# Recognition of a MutT Protein by a Helical Minibinder

The target was the mutator MutT protein of Thalassovita, or possibly one domain of it.

Target sequence: MQLLDNGQAPMQAGWDQTDIAFKGANVILFVGDRLTVLLRDDKPTINWPNHWDLPGGLMEPGESPATCAIREVAEETAITLCRSDFTWARCFVREGELPTWFLAAHLQETRAAELSLGDEGQALERWPVDHFLRHPRAIPPFRDRLRIYLNDQNQQGG

Starting binder, 82 residues: MSDIDKRQKKILKAVEEIIKEAAKSKDVPPNTVSNLKDLYGAMKKQVKKKNDEYFNFKKVIFIALVKKSGLSFGAPFIFLAN

Here is the predicted structure of the unmutated complex.
């Protein structure tokens, strides 16, 4: 098993386990060298209205974090991922809440033609990652979690 | 539109109004408002899918109860709907 510089496995235990409690999953999805992002609807009844989001959502019965992520990405972007596409998975917990999982996948640029906005959201785009990190209407905790991913990748690769 | 569809939409509207009032209240924790919004989104998704098992409210309600409790017993309870 390949470990990060801090001794952590790239895939945190539980990432594909169906009997764990978790809230949902999001995917840091690169197609080519660009991050896939979604603009949330501008409605007062949703969390983070009119903010730039990463594909993901709430778990459904019987799902692991991985299968939740696969279903949500397919629903929101039309991209069908496999478990083997994920190269990083981490669980994030806030006090008093169930864990939220972030997974990462890197697809070839040729997959960009498959991207199609699902039934929800205002837009589906591919951005340089720095644009999301600096954007004033990107979901702030998702910027932080993306930074954690990028730091982990630098420690692995460099 | 069936009587069941009309009732489901009426319930969705009631949840929407609850969210609006909870968001205005200083006594309702922000996490509770956030969880209500997640619940509302899940309910809307199920209405659009036109599930025939009591609109699948059992699944959505169990998810909301797990989130509100902050504990990790939701997965077994979610499967009780079978």
């Amino acid at each position: 098993m390949q470990l990060l510089d801090n001794g952590q496995a790239p895939m945190q235990a539980g990432w594909d386990q169906t009997d764990i409690a978790f809230k949902g999953a999001n995917v840091i999805l690169f197609v080519g060298d660009r991050l896939t992002v979604l603009l949330r609807d501008d409605k007062p009844t949703i969390n983070w209205p009119n903010h730039w989001d990463l594909p993901g959502g709430l778990m459904e019965p019987g799902e692991s974090p991985a299968t939740c992520a696969i279903r949500e990405v397919a629903e929101e972007t039309a991209i069908t991922l496999c478990r083997s596409d994920f190269t990083w998975a981490r669980c994030f917990v806030r006090e008093g809440e169930l864990p939220t999982w972030f997974l990462a996948a890197h697809l070839q640029e040729t997959r960009a033609a498959e991207l199609s906005l699902g039934d929800e959201g205002q837009a589906l785009e591919r951005w340089p990652v720095d644009h999301f990190l600096r954007h004033p209407r990107a979901i702030p905790p998702f910027r932080d979690r993306l930074r954690i991913y990028l730091n982990d990748q630098n420690q692995q690769g460099g | 539109m069936s009587d069941i569809d009309k009732r489901q939409k009426k319930i969705l509207k009631a949840v929407e109004e609850i969210i609006k009032e909870a968001a205005k209240s200083k006594d309702v924790p922000p996490n509770t408002v956030s969880n209500l919004k997640d619940l509302y989104g899940a309910m809307k998704k199920q209405v659009k899918k036109k599930n025939d098992e009591y609109f699948n409210f059992k699944k959505v309600i169990f998810i909301a109860l797990v989130k509100k409790s902050g504990l990790s017993f939701g997965a077994p309870f979610i499967f009780l709907a079978n």

The target's site included a loop from Lys43 to Asn47, strand residues Arg40 and Leu58, and a loop bearing Glu60 and Pro61. Glu72, Glu75 and Glu76 lay on a helix, and Lys23 and Glu120 in other loops.

All structures and outcomes described here were computed, and none was measured. Each mutant was made from, and compared with, the best binder so far, called the template.

## 1. G41E and K44L

Together, G41E and K44L in the binder's second helix gave a large predicted gain. Gly41 had made no lasting contact, whereas Glu41 formed a salt bridge with target Arg40 and lay against Ile46. Leu44 only grazed target Lys43, but removed a positive charge from beside it, probably easing repulsion. The binder also shifted, its Lys45 reaching target Glu76 and its third helix releasing Leu98 and Lys23. This mutant became the template.

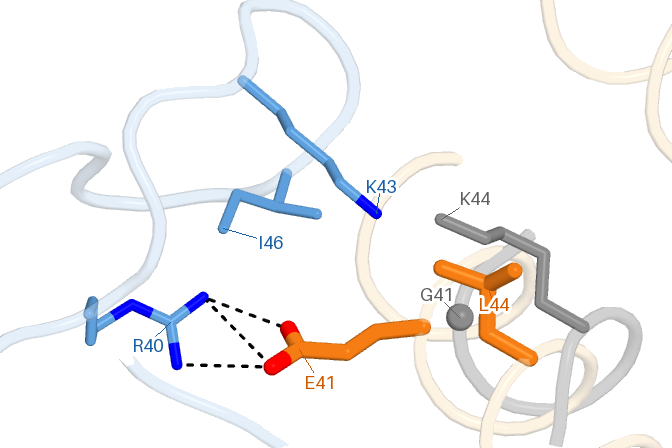
G41E and K44L near target Arg40, Lys43 and Ile46, with old side chains gray, new ones orange and target residues blue. The close-ups each come from a single predicted structure, whose polar contacts are dashed; the description keeps to bonds found in a majority of the models.

## 2. K37N and Y54F

With K37N and Y54F, the modelled interface deteriorated sharply, and no reliable binding arrangement emerged. Binder Lys37, in the second helix, had hydrogen-bonded to the backbone of target Pro44 while lying along Thr45, Ile46 and Asn47, a span probably too long for asparagine. Tyr54, in the third helix, had rested on target Glu60 and Pro61, so losing its hydroxyl may also have mattered. The template was kept.

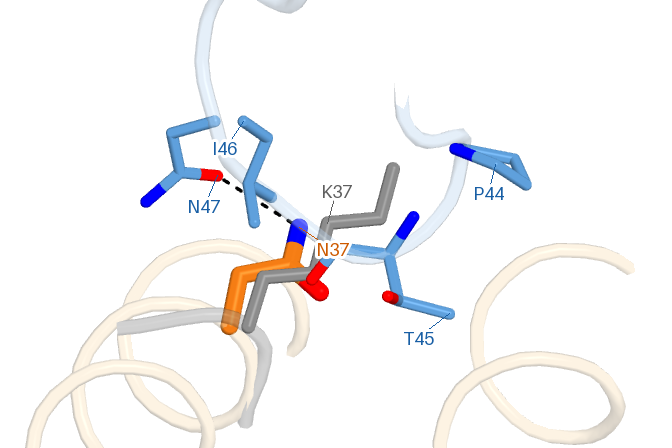
K37N beside target Pro44, Thr45, Ile46 and Asn47.

## 3. I19M and K49S

The mutant carrying I19M and K49S was predicted to bind far worse and was discarded. Its placement was uncertain. Binder Lys49, in the second helix, had formed salt bridges with target Glu60 and Glu75, which short, neutral serine could not replace. First-helix Ile19 had touched target Thr45, and its change to flexible methionine may have contributed.

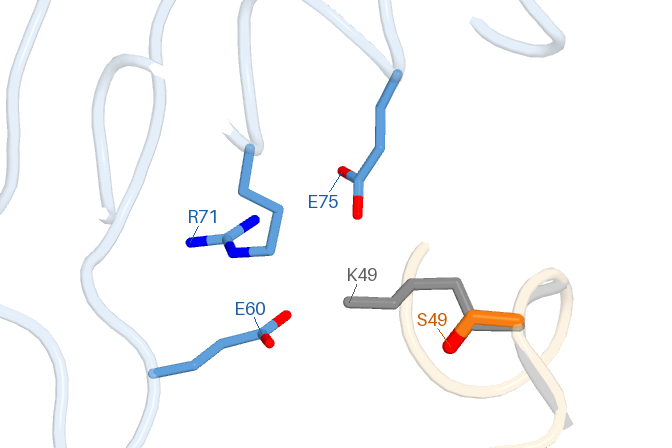
K49S superimposed on the template's pose, with target Glu60, Arg71 and Glu75.

## 4. L44M and K49E

L44M with K49E was predicted to be harmful, leaving the template in place. Binder Met44 skimmed target Lys43 much as leucine had. Glu49, however, lost the salt bridges to target Glu60 and Glu75 and brought like charge near the latter, the likelier cause. Binder Lys58 took up the pairing with Glu60, perhaps cushioning the loss.

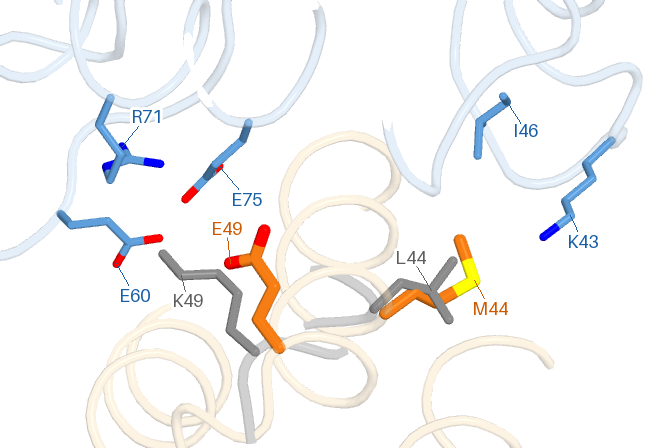
K49E and L44M with target Lys43, Ile46, Glu60, Arg71 and Glu75.

## 5. K37Y and E41L

A large predicted loss followed K37Y and E41L, and neither was retained. The binder could not be positioned with confidence. Leu41 had no charge to offer target Arg40, and a rigid tyrosine at 37 may have been unable to follow the target loop to Pro44 as lysine had.

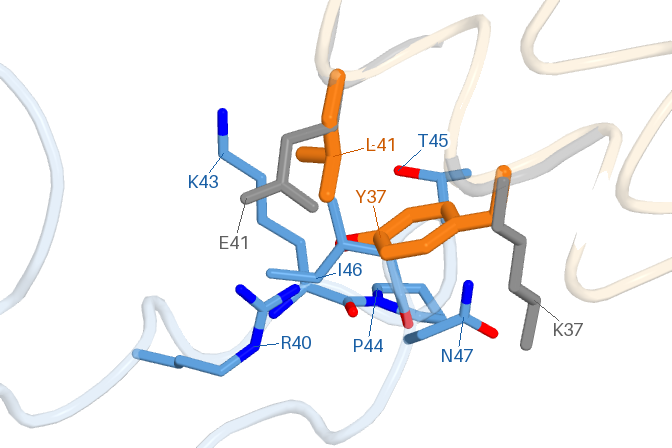
K37Y and E41L overlaid on the template's pose, near target Arg40 and the Lys43 to Asn47 loop.

## 6. S34N and Y40F

S34N and Y40F, both in the second helix, gave what was expected to be a much weaker binder, so the template stood. Asn34 kept its backbone hydrogen bond to target Asn47 but lost the one made by the serine side chain. Phe40 still met target Thr45, but no longer Ile46. Each mutation removed a hydroxyl near the same loop, and either could have been responsible.

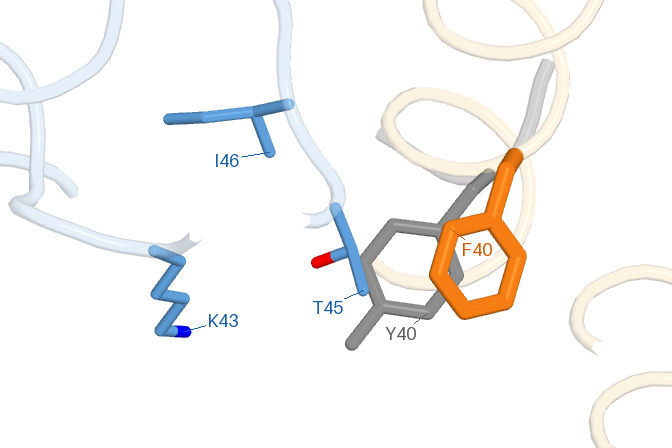
Y40F beside target Lys43, Thr45 and Ile46.

## 7. K48R and K58F

The modelled interface improved with K48R and K58F. In the binder's second helix, Arg48 preserved the salt bridge to target Glu120, though not lysine's hydrogen bond to the Asp119 backbone. In the third, Phe58 exchanged a hydrogen bond to the target's Met59 backbone for packing against its Leu58 and Glu60. Covering that leucine with an aromatic ring plausibly helped, although neither mutation was tested alone. The pair entered the template.

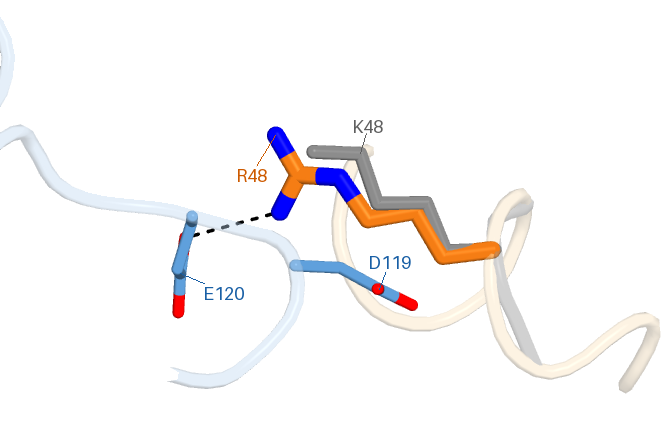
K48R with target Asp119 and Glu120.

## 8. L44M and F57H

L44M and F57H were predicted to be harmless but brought no advantage, and were not adopted. Binder Met44 again only brushed target Lys43. His57, in the third helix, lay against target Pro61 as phenylalanine had, suggesting that either ring suited the proline. The result also pointed to K49E as the liability in mutant 4.

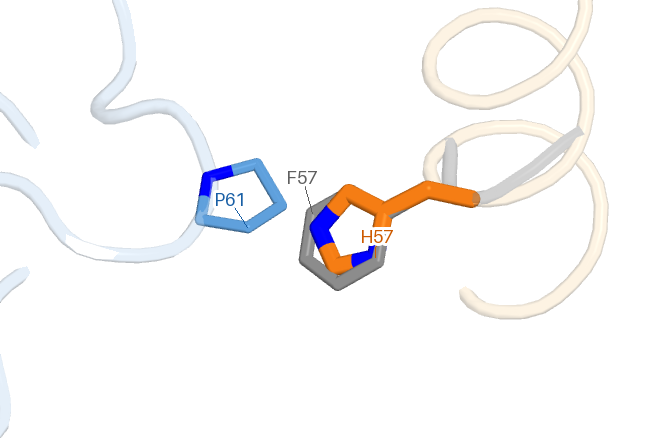
F57H next to target Pro61.

## 9. D38N and V47L

Predicted binding hardly changed with D38N and V47L in the second helix, and the template remained. Asn38 gave up the salt bridge to target Lys23 but kept the hydrogen bond to Asn47 and contact with Leu58. The charge at 38 thus seemed dispensable, although a new salt bridge from binder Lys45 to target Glu75 may have compensated. Neither valine nor leucine at 47 engaged the target steadily.

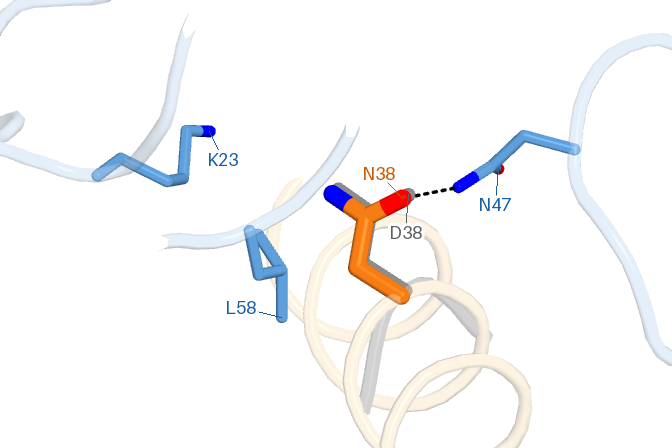
D38N among target Lys23, Asn47 and Leu58.

## 10. D5K and K67E

The charge reversals D5K and K67E were predicted to be neutral and were left behind. These positions, in the binder's first and third helices, had no persistent target contact before or after, which probably explained the tolerance.

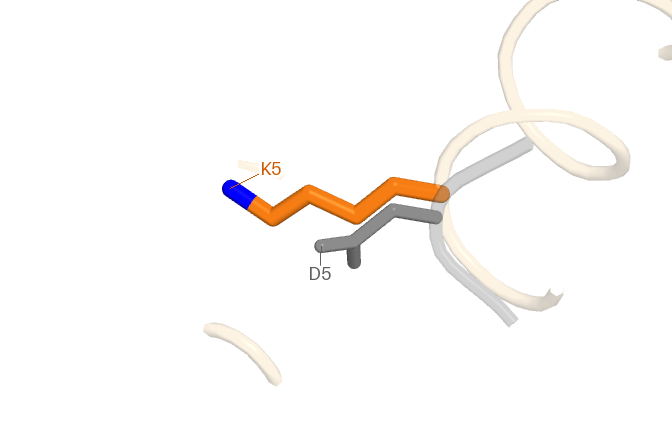
D5K, with no target residue near enough to be drawn.

## 11. D38E and K45F

Combining D38E with K45F was predicted to be very harmful, and the template was unchanged. Binder Lys45, in the second helix, had paired with target Glu72, Glu76 and Glu120. Phe45 merely leaned on Glu120, leaving that acidic cluster without its countercharge. The longer Glu38 still paired with target Lys23 but lost the hydrogen bond to Asn47, while binder Ala42 parted from target Leu58. Both mutations may have contributed.

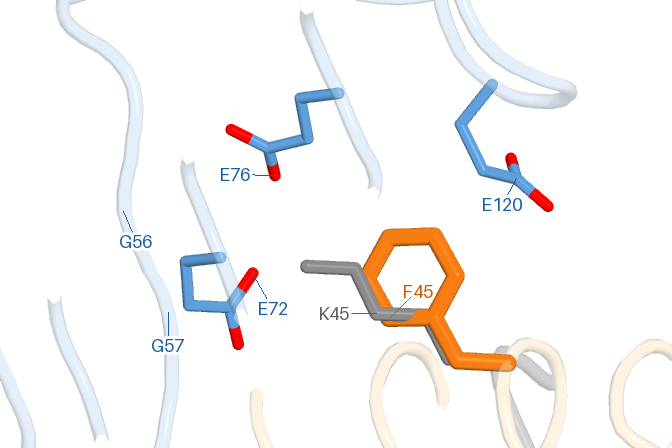
K45F with target Gly56, Gly57, Glu72, Glu76 and Glu120.

## 12. K45H and Q46W

The mutant with K45H and Q46W was predicted to bind worse and was set aside. His45, shorter than lysine and usually uncharged, lost the salt bridges and hydrogen-bonded to target Glu60 instead. Its neighbor Trp46 traded glutamine's hydrogen bond to Glu60 for packing on target Glu60 and Pro61. Binder Asn35 and Asp38 also lost contacts with target Lys23 and Leu58, respectively. The new interactions apparently fell short of the old.

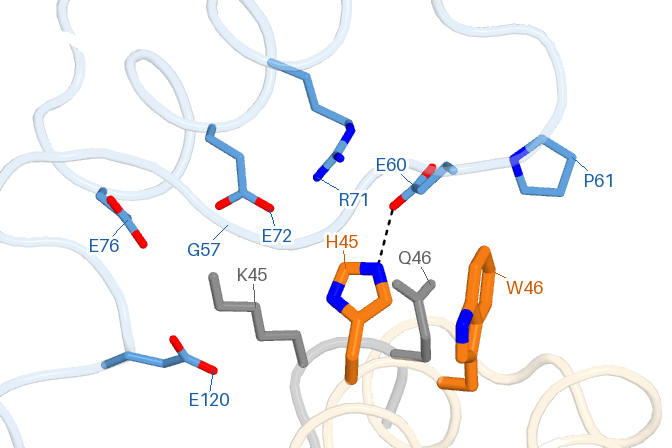
K45H and Q46W near target Glu60, Pro61, Glu72, Glu76 and Glu120.

## 13. K45T and R48D

On introducing K45T and R48D, the modelled interface deteriorated severely, with no dependable docking, so both were dropped. Binder Lys45 and Arg48 had each paired with target Glu120, and Lys45 also with Glu72 and Glu76. Removing one positive charge and reversing the other probably turned attraction into repulsion.

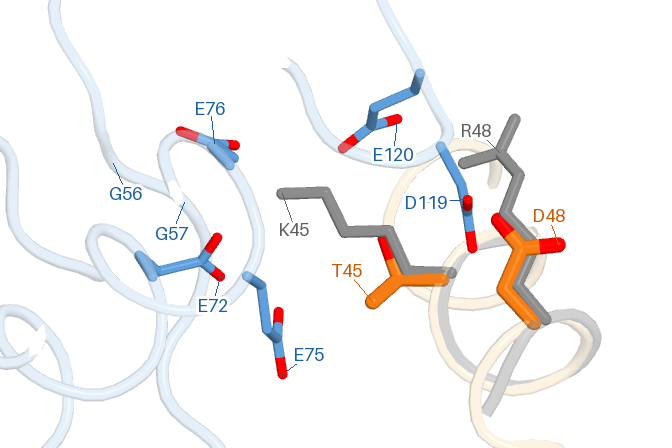
K45T and R48D placed on the template's pose, near target Glu72, Glu75, Glu76, Asp119 and Glu120.

## 14. K37M and E41M

K37M and E41M produced a steep predicted loss and were not carried forward. How this mutant sat on the target was unclear. Methionine offered a long, flexible chain at both positions, but neither lysine's hydrogen-bond donor for the target Pro44 backbone nor glutamate's charge for Arg40. Nonpolar contact alone seemed insufficient for this pair.

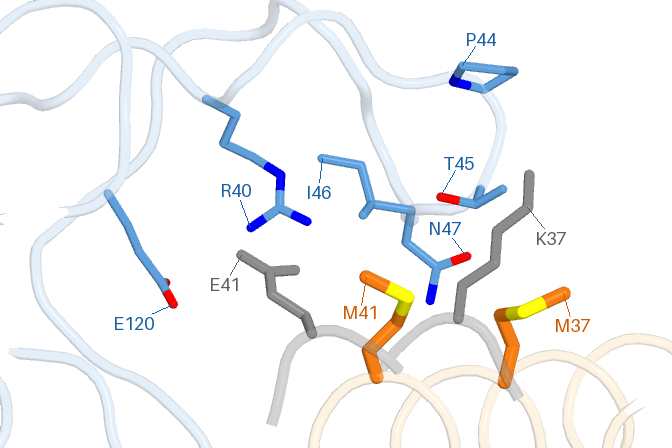
K37M and E41M with target Arg40, Pro44, Thr45, Ile46, Asn47 and Glu120.

## 15. E16R and E41Y

With E16R and E41Y, a far weaker binder was expected, and the template was retained. Tyr41 kept contact with target Ile46 and replaced an unfavorable approach to Glu120 with a hydrogen bond, but forfeited the Arg40 salt bridge. In the first helix, Arg16 scarcely reached target Thr45, on which glutamate had rested. The lost salt bridge was a plausible cause, though not an isolated one.

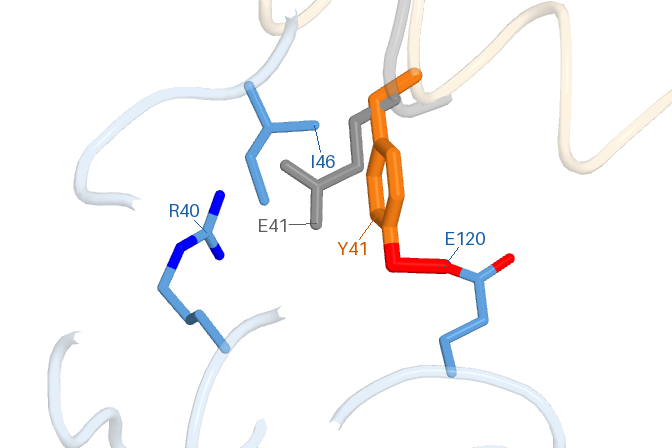
E41Y with target Arg40, Ile46 and Glu120.

## 16. K20T and K45R

K20T and K45R made little predicted difference and did not displace the template. Arg45 preserved the salt bridges to target Glu72, Glu76 and Glu120 and added a hydrogen bond to the Gly56 backbone. First-helix Thr20 largely lost lysine's contact with target Thr45. Either long, basic side chain appeared to serve at 45, though small opposing effects could have cancelled.

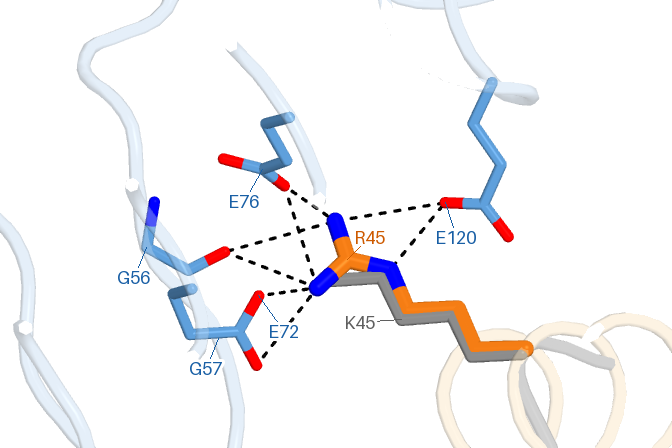
K45R with target Gly56, Gly57, Glu72, Glu76 and Glu120.

## What the target favored

The best design was mutant 7, carrying G41E, K44L, K48R and K58F. It was predicted to bind far better than the starting binder, with a confidently modelled interface.

Final sequence: MSDIDKRQKKILKAVEEIIKEAAKSKDVPPNTVSNLKDLYEAMLKQVRKKNDEYFNFFKVIFIALVKKSGLSFGAPFIFLAN

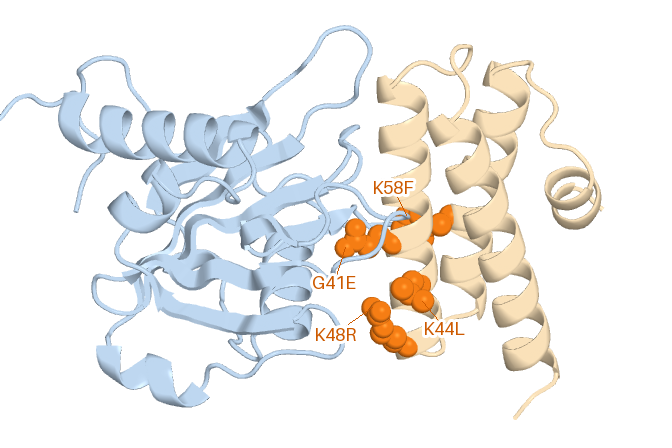
The final complex, with the target pale blue, the binder pale orange and side chains that differ from the start as orange spheres.

Because mutations came in pairs, preferences at single positions remained inferences. The predictions favored a second helix whose charges matched the target's: lysine or arginine at 45 and 48 for the cluster of Glu72, Glu76 and Glu120, lysine at 49 for Glu60 and Glu75, and glutamate at 41 for Arg40. An uncharged residue at 44 suited the neighborhood of target Lys43.

Along the target's Pro44 to Asn47 loop, the predictions favored binder Ser34, Lys37 and Tyr40, with aspartate or asparagine at 38 to hydrogen-bond to Asn47. In the third helix, rings at 54, 57 and 58 covered target Leu58, Glu60 and Pro61.

The changes to avoid, by these predictions, were neutral or acidic residues facing the target's glutamates from 45, 48 and 49, and replacements that stripped the binder's Lys37 or Glu41 of its polar partner. Charge changes away from the interface offered no predicted benefit.